The binder covers a mostly greasy patch on the target, where aromatic and aliphatic side chains from neighboring strands meet a proline-containing loop, with a few acidic and polar groups at the rim. The target is a YchJ-like middle NTF2-like domain-containing protein from Gammaproteobacteria, and the sequence used may be one domain of it. The binder is a nanobody of 117 residues. Structures and binding changes alike are a computational model's predictions; none has been observed in an experiment.

Target sequence: MQSCECGHRKLWVNCCLPIIRGERQAITCEHLMRARFSAYVRRESSFLIRSWHPATRPPQLMIDPDIQWQHLEILSSKGGLGEQEGQVEFIATYLQDGREQTLHELSYFIRLQEAWHYFAPLPMPE

Starting binder sequence: QVQLQESGGGLVQAGGSLRLSCKASGIILSDYDLTWYRQAPGKERELVALIVEGNVTHTVDSVKGRFTISRDNVQNTVYLEMNNLKPEDTAVYYCNAYEAEYRGSYWGQGTQVTVSS

Backbone model:
């Protein structure tokens, strides 16, 4: 069984690819977080821009070529059907200069017009 | 040394208004993402409103249209304007200054808001 790099137990073509290509919408902010991680791995810049909240979207997106994203672990999430805001706490693993590094973040998501968008990082709760 | 000091809480009747302030010393608030959180007894601390880069603001759906976050860079103060208060808004309200690059944050001590029916 081949797993999508986002950590979900589906093939990429049945997991993140349809969301990245716009064939399906992410139903929850967790689904969006997984698709955005996959987009970083595969350098799908247009999806990253489209799924970024317009008010916080950077004027220019640069995917760092020296970072190789490896694995995503979702620790907790809130934000599903019928909700307008969501949060996803995750640990992402990447290689930089041949060394494994981790990013631990709590990300905030906002639903606009039935679609989830990444908004900003939040301070970690206690 | 960094300090965030909330003020403006108190007891208010349902339908009333309060304005919370959070004054900072030891940091310049314009360099930080700013948030208001609240915590009711027996519940987890929850996000209420935020200001991020570019003076972009957002309030969560449960208080949308009733609460407004704003910042005064001259006074180094962040505000939460609360209107049409409801008993479910009763909580201790905390401000936070967050610097995402180094994942550093500072919390205030909190101010109690009590809304009676």
């Amino acid at each position: 069984m081949q797993s999508c790099e986002c950590g979900h137990r589906k093939l990429w073509v049945n997991c993140c690819l349809p969301i990245i290509r716009g064939e399906r919408q992410a139903i929850t902010c967790e689904h969006l977080m997984r698709a955005r991680f996959s987009a970083y791995v595969r350098r799908e810049s247009s999806f990253l821009i489209r799924s970024w909240h317009p008010a916080t979207r950077p004027p220019q997106l640069m995917i760092d070529p020296d970072i190789q994203w490896q694995h995503l672990e979702i620790l907790s999430s809130k934000g599903g059907l019928g909700e307008q805001e969501g949060q996803v706490e995750f640990i992402a693993t990447y290689l930089q200069d041949g060394r494994e590094q981790t990013l631990h973040e709590l990300s905030y998501f906002i639903r606009l017009q039935e679609a989830w968008h990444y908004f900003a990082p939040l301070p970690m709760p206690e | 040394q960094v300090q965030l000091q909330e003020s403006g809480g108190g007891l208010v009747q349902a339908g009333g208004s309060l304005r919370l302030s959070c004054k900072a010393s030891g940091i310049i608030l314009s360099d930080y993402d700013l948030t208001w959180y609240r915590q009711a007894p027996g519940k987890e601390r929850e996000l209420v409103a935020l200001i991020v880069e570019g003076n972009v603001t957002h309030t969560v759906d449960s208080v949308k249209g009733r609460f407004t976050i704003s910042r005064d860079n001259v006074q180094n103060t962040v505000y939460l304007e609360m209107n049409n208060l409801k008993p479910e808004d009763t909580a201790v309200y905390y401000c936070n200054a967050y610097e995402a690059e180094y994942r550093g944050s500072y919390w205030g001590q909190g101010t109690q808001v009590t809304v009676s029916s």

Residues are numbered sequentially along each chain, not by an antibody scheme. On the target, the strands contribute Glu85, His104, Glu105, Leu106, Tyr108, Ile110, Phe119, Ala120 and Pro121, and the loops contribute Ala55, Thr56, Gln84, Leu122, Pro123 and Met124. In the starting model, the binder's Leu50, Val52, Val56 and His58, all in CDR2, cover the target's Phe119 and its surroundings. In CDR3, the binder's Asn96 and Tyr98 cover the Pro121 to Pro123 stretch. Framework residues Tyr37, Leu47, Glu44 and Asp61 add contacts at the edges. Each design below is compared with the current lead, which at first is this starting binder.

Tyr98 to Glu, Arg103 to Thr

The grip of the design carrying Tyr98 to Glu and Arg103 to Thr is predicted to loosen greatly, so the lead is unchanged. Both positions are in CDR3. In the lead, the binder's Tyr98 lies against the target's Pro121, Leu122 and Pro123, while Arg103 only grazes Leu103 and His104. The model does not place the new design reliably, so its contacts cannot be read. A likely reason is that glutamate brings a negative charge to a nonpolar part of the target, though the loss of Arg103 may also contribute.

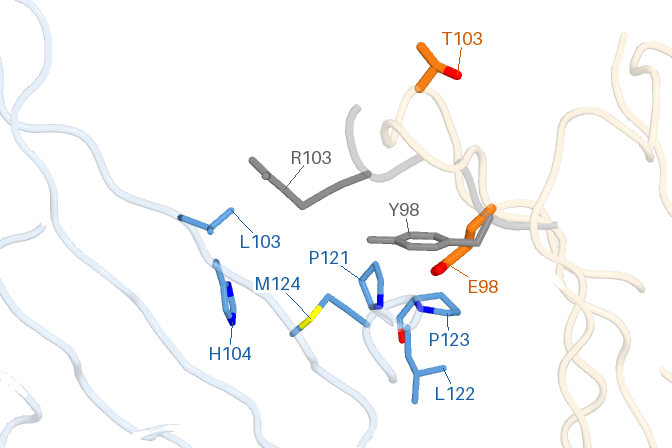
Tyr98 to Glu and Arg103 to Thr laid onto the earlier design's pose, with the old side chains in gray, the new ones in orange and the target's Leu103, His104, Pro121, Leu122, Pro123 and Met124 in blue. Throughout, dashed lines are the polar contacts of just the one model drawn; the text goes by what most predictions agree on, which may be fewer bonds.

Ile28 to Thr, Arg103 to His

Ile28 to Thr with Arg103 to His in the binder: likely a better binder than the current lead, and both substitutions are carried forward. Residue 28, in CDR1, has no steady contact with the target before or after. His103 still grazes the target's His104 but no longer reaches Leu103, and the binder's Val52 loses its contact with Phe119. These contacts do not explain the gain, and the two substitutions are not separated.

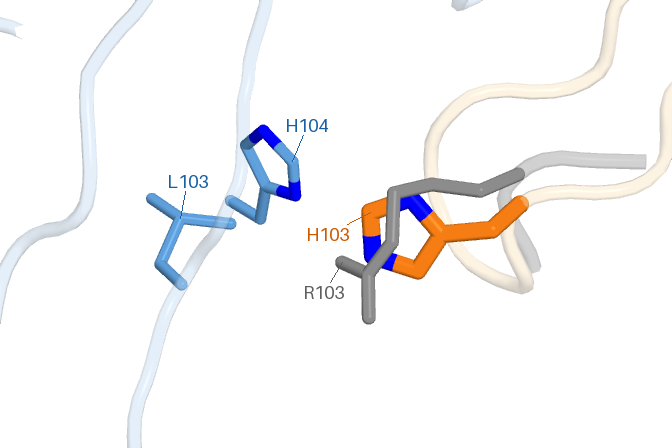
Arg103 to His in the binder, near the target's Leu103 and His104.

Tyr98 to Leu, His103 to Arg

If Tyr98 to Leu and His103 to Arg are applied together, binding is expected to go down, and the lead stays as it was. Leu98 rests on the same three target residues as Tyr98 did: Pro121, Leu122 and Pro123. Arg103 has no steady contact, whereas His103 grazed the target's His104. The contact list explains little here. One possibility is that leucine, smaller and without a ring, fills this surface less well in this pose.

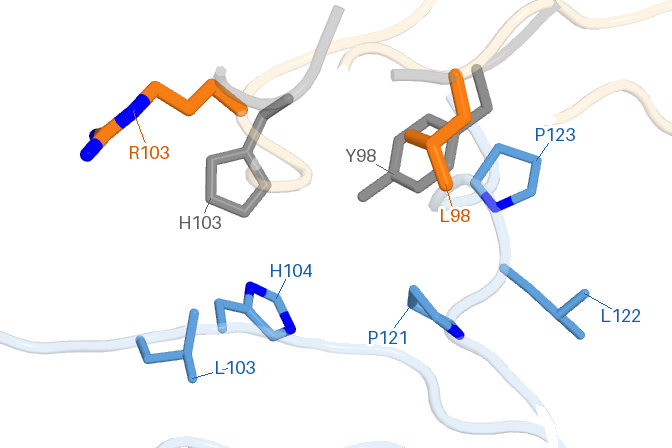
Tyr98 to Leu and His103 to Arg in the binder, near the target's Leu103, His104, Pro121, Leu122 and Pro123.

Tyr98 to Phe, His103 to Arg

With Tyr98 to Phe and His103 to Arg tried together, binding to the target holds steady, per the model, and neither substitution is kept. Phe98 covers the target's Pro121, Leu122 and Pro123 just as Tyr98 does, and the binder's Val52 regains Phe119. This design differs from the previous one only at residue 98, so in this background the model prefers phenylalanine to leucine. The tyrosine's hydroxyl seems to matter little here, presumably because the ring makes most of the contact.

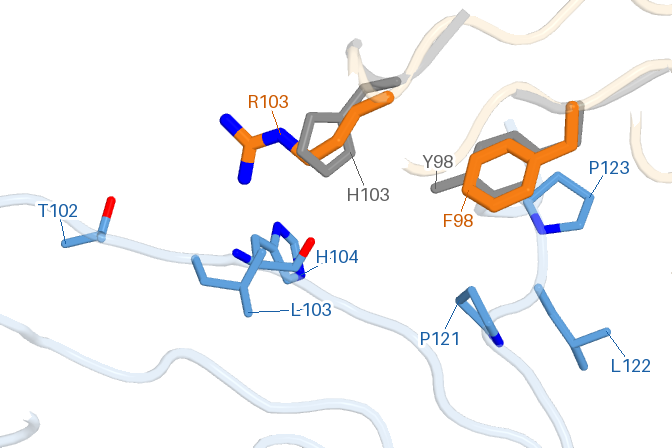
Tyr98 to Phe and His103 to Arg in the binder, near the target's Thr102, Leu103, His104, Pro121, Leu122 and Pro123.

Leu50 to Arg, Tyr98 to Ile

According to the prediction, the design with Leu50 to Arg and Tyr98 to Ile binds the target far worse than the current lead, which remains in place. Leu50, in CDR2, sits against the target's Tyr108 and Phe119, and Tyr98 covers the proline-rich loop. No reliable pose is available for the new design. Arginine probably suits position 50 poorly, since it puts a positive charge against two aromatic residues in a greasy area, but the share owed to Ile98 is unknown.

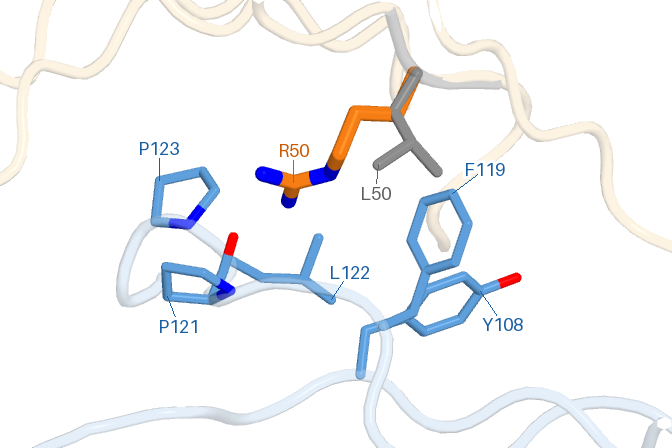
Leu50 to Arg laid onto the earlier design's pose, near the target's Tyr108, Phe119, Pro121, Leu122 and Pro123.

Leu50 to Met, Val56 to Phe, Thr59 to Tyr, Asn96 to Tyr

Where Leu50 to Met, Val56 to Phe, Thr59 to Tyr and Asn96 to Tyr are made together, this binder's affinity is predicted to slip badly, and the lead does not change. The first three positions are in CDR2 and the last is in CDR3. In the lead, Val56 lies on the target's Ala55 and Phe119, Thr59 grazes Glu85, and Asn96 rests on Pro123. The new design has no trustworthy pose. Three bulky aromatic side chains arriving at once may be too much for the existing fit, but no single substitution can be blamed.

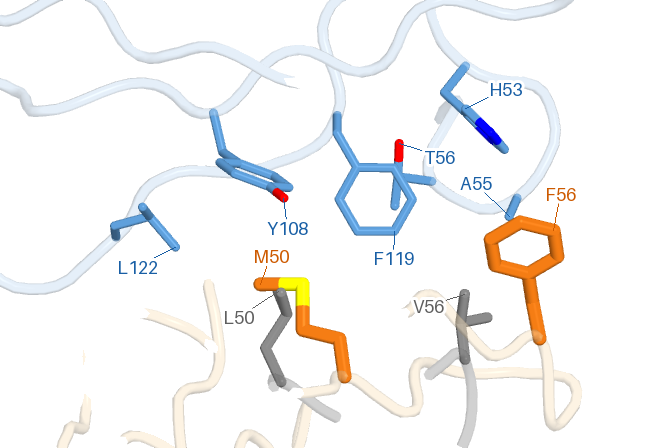
Leu50 to Met and Val56 to Phe in the binder, near the target's His53, Ala55, Thr56, Tyr108, Phe119 and Leu122.

Asp33 to Asn, Val56 to Ala

The grip of the design with Asp33 to Asn and Val56 to Ala is predicted to tighten, and both substitutions join the lead. Asp33, in CDR1, had no steady contact, whereas Asn33 grazes the target's Ala120 and Pro121. Ala56 keeps Ala55 but gives up Phe119, while the binder's Val52 gains Thr56. Removing a negative charge beside nonpolar residues may help, although the effect of the smaller residue 56 is not separated from it.

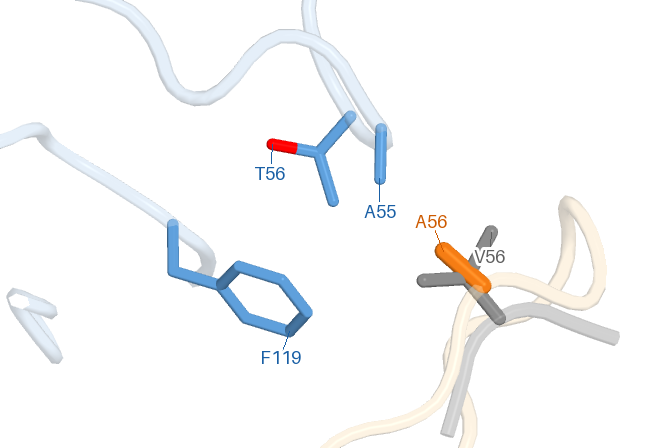
Val56 to Ala in the binder, near the target's Ala55, Thr56 and Phe119.

Gly54 to Asn, His103 to Arg

Gly54 to Asn with His103 to Arg in the binder: likely on par with the current lead, which is retained. Gly54, in CDR2, has no steady contact, but the side chain of Asn54 forms a hydrogen bond to the backbone of the target's Ala55. Arg103 grazes His104, as His103 did. The added hydrogen bond brings no predicted gain, perhaps because the polar groups involved would otherwise bond to water.

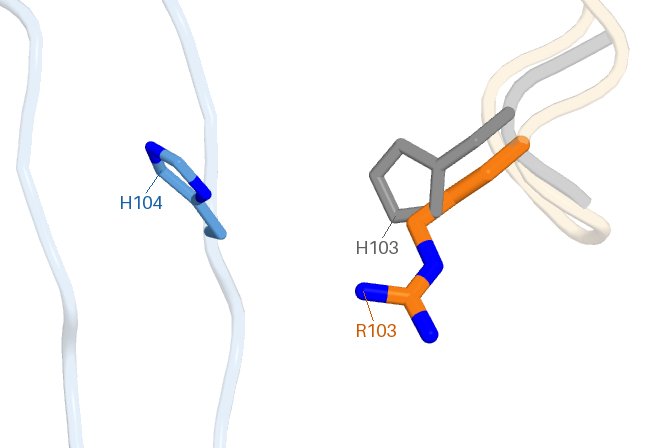
His103 to Arg in the binder, near the target's His104.

Gly104 to Leu, Ser105 to Asn

If Gly104 to Leu and Ser105 to Asn are applied, binding is expected to stay flat, and the lead is again retained. Both positions are in CDR3. Residue 104 has no steady contact in either form. Asn105 grazes the target's Pro123, as Ser105 does, and also reaches Met124. With so little contact at stake, a flat result is unsurprising.

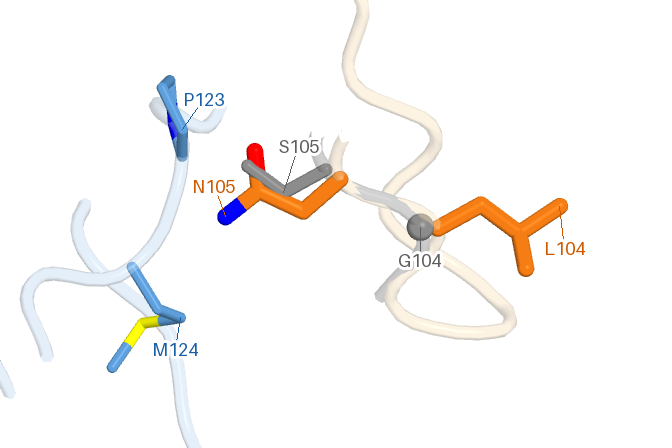
Ser105 to Asn and Gly104 to Leu in the binder, near the target's Pro123 and Met124.

Thr35 to Ser, Leu50 to Ile, Tyr98 to Leu, Ser105 to Asn

With Thr35 to Ser, Leu50 to Ile, Tyr98 to Leu and Ser105 to Asn tried together, binding to the target rises, per the model, and all four become part of the lead. Ser35, in CDR1, loses a grazing contact. Ile50 keeps the target's Phe119 but not Tyr108, and Leu98 keeps Leu122 and Pro123 but not Pro121. Meanwhile the binder's unchanged Tyr102, in CDR3, packs against Glu105, and its side chain hydrogen-bonds to the backbone of Leu106 and Leu122. That new anchoring plausibly outweighs the lost contacts, but which substitution allows it is unresolved.

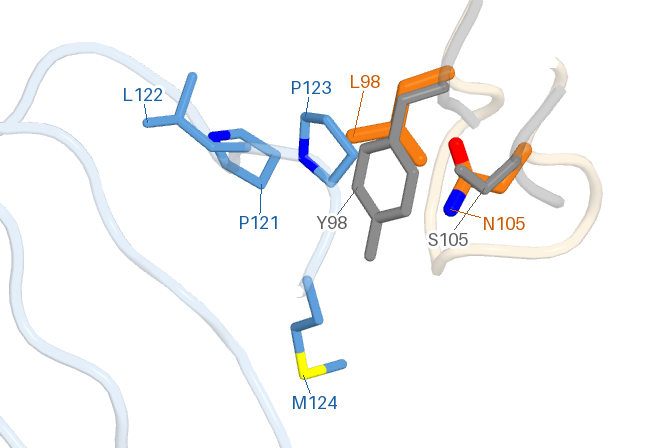
Tyr98 to Leu and Ser105 to Asn in the binder, near the target's Pro121, Leu122, Pro123 and Met124.

Asn96 to Ser, Leu98 to Phe

According to the prediction, the design with Asn96 to Ser and Leu98 to Phe binds the target far worse than the current lead, so neither is kept. Ser96 only grazes the target's Pro123, where Asn96 packed firmly. Phe98 regains Pro121, yet the binder's Tyr102 loses Glu105 and both backbone hydrogen bonds. The loss of Tyr102's anchoring probably costs more than the added ring contact returns.

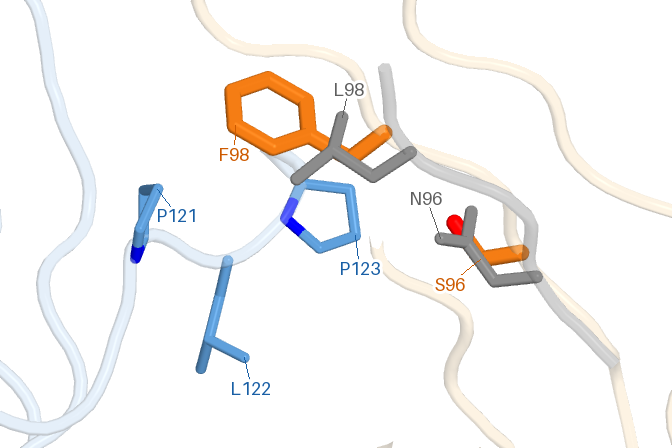
Leu98 to Phe and Asn96 to Ser in the binder, near the target's Pro121, Leu122 and Pro123.

Ile50 to Leu, Tyr102 to His

Where Ile50 to Leu and Tyr102 to His are made, this binder's affinity is predicted to slip, and the lead stands. Leu50 still packs on the target's Phe119. Tyr102 covered Glu105, Leu122, Pro123 and Met124 besides its two backbone hydrogen bonds, whereas His102 has no steady contact. The smaller, more polar histidine probably cannot replace tyrosine's broad ring contact.

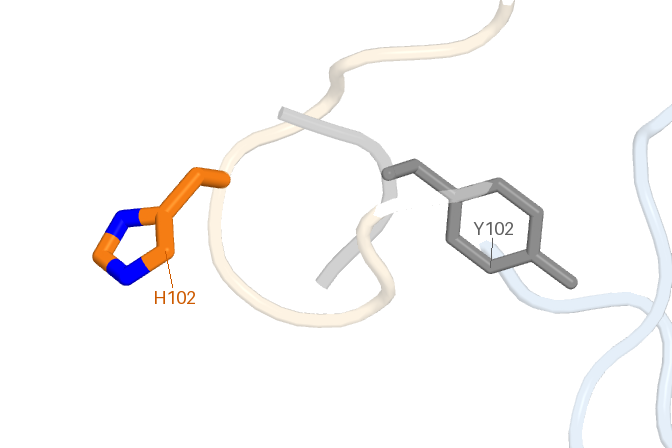
Tyr102 to His, with the old binder laid onto the new pose; no target residue is close enough to be drawn.

His58 to Gly, Asn96 to Gln

The grip of the design with His58 to Gly and Asn96 to Gln is predicted to loosen greatly, leaving the lead as it was. In the lead, His58, in CDR2, hydrogen-bonds to the target's Glu85 and packs on Glu85, Tyr108, Ile110 and Phe119. Gly58 merely grazes Ile110 and Phe119. Gln96 still rests on Pro123, so the missing side chain at 58 is the likelier cause, though the two are not tested apart.

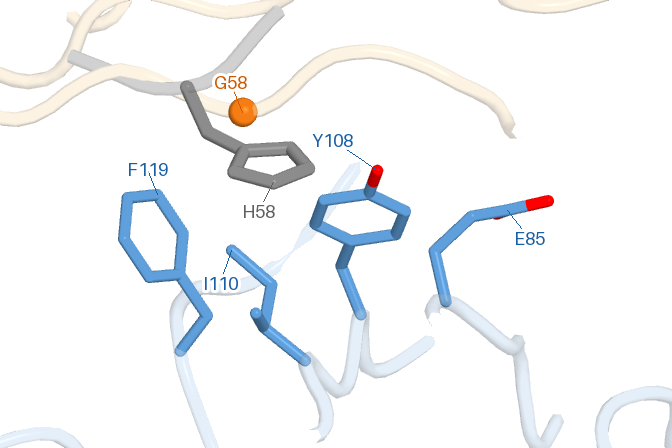
His58 to Gly in the binder, near the target's Glu85, Tyr108, Ile110 and Phe119.

Ile50 to Leu, Thr59 to Asn, Tyr102 to Ile, Asn105 to Val

Ile50 to Leu, Thr59 to Asn, Tyr102 to Ile and Asn105 to Val in the binder: likely a far poorer binder than the current lead, which is kept. Leu50 gains the target's Tyr108 and Leu122, while residues 59 and 105 graze Glu85 and Pro123 as before. Ile102 has no steady contact. Its side chain cannot form hydrogen bonds, which may explain part of the loss.

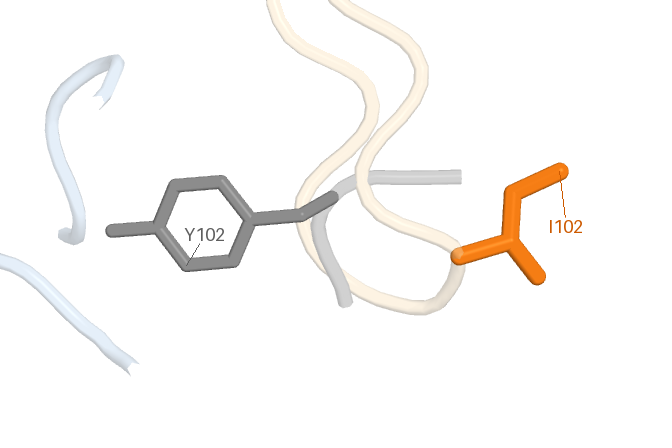
Tyr102 to Ile, with the old binder laid onto the new pose; no target residue is close enough to be drawn.

Ala56 to Phe, Tyr102 to Gly

If Ala56 to Phe and Tyr102 to Gly are applied, binding is expected to go down, and neither is adopted. Phe56 spreads over the target's His53, Ala55 and Phe119, more than Ala56 covers. Gly102, with no side chain, keeps none of Tyr102's contacts. The extra aromatic surface at 56 evidently does not make up for that in the model.

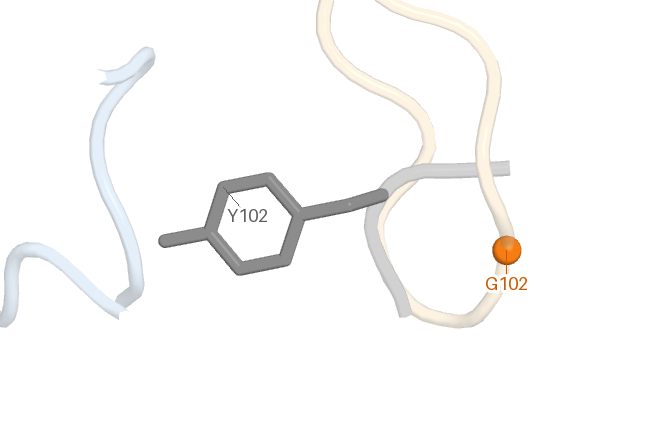
Tyr102 to Gly, with the old binder laid onto the new pose; no target residue is close enough to be drawn.

The overall best

The best design is the lead set by the four-substitution change at residues 35, 50, 98 and 105. It is predicted to bind far better than the starting binder, from which it differs by Ile28 to Thr, Asp33 to Asn, Thr35 to Ser, Leu50 to Ile, Val56 to Ala, Tyr98 to Leu, Arg103 to His and Ser105 to Asn.

Final binder sequence: QVQLQESGGGLVQAGGSLRLSCKASGITLSDYNLSWYRQAPGKERELVAIIVEGNATHTVDSVKGRFTISRDNVQNTVYLEMNNLKPEDTAVYYCNALEAEYHGNYWGQGTQVTVSS

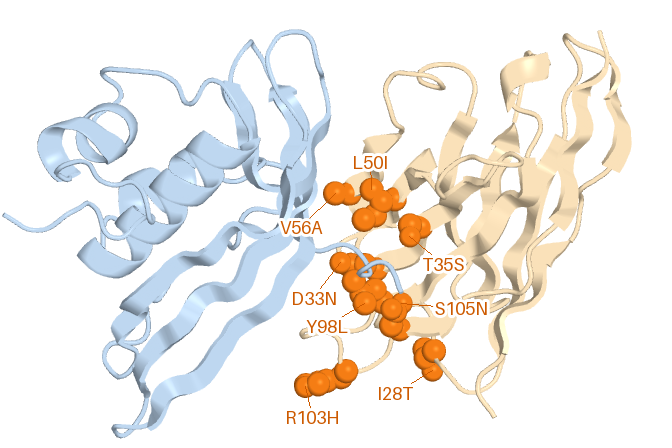
The whole final complex, with the target in pale blue, the binder in pale orange and the side chains that differ from the start as orange spheres.

What this target wants from a binder

The predictions favor tyrosine at binder position 102, able to cover the target's Glu105 and Leu122 to Met124 while hydrogen-bonding to the backbone. Histidine, isoleucine and glycine there all lose these contacts in weaker designs, though always alongside other substitutions. They also favor histidine at 58, facing Glu85 and the neighboring aromatic residues, and asparagine at 96, against Pro123; every design that changes 96 fares far worse, but never through that change alone.

Position 50 calls for an aliphatic side chain, leucine or isoleucine, against Phe119. Position 98 calls for a nonpolar or aromatic one against the proline-rich loop, and the preference depends on the surroundings: phenylalanine outdoes leucine early on, yet leucine belongs to the best design. A small residue at 56 is enough. Positions 54, 103, 104 and 105 appear tolerant.

What the predictions advise against is charge facing the greasy center, as with glutamate at 98 or arginine at 50, and trading away Tyr102's anchoring for extra bulk elsewhere. Both cautions rest on combined substitutions, so single changes would be the clearest next test.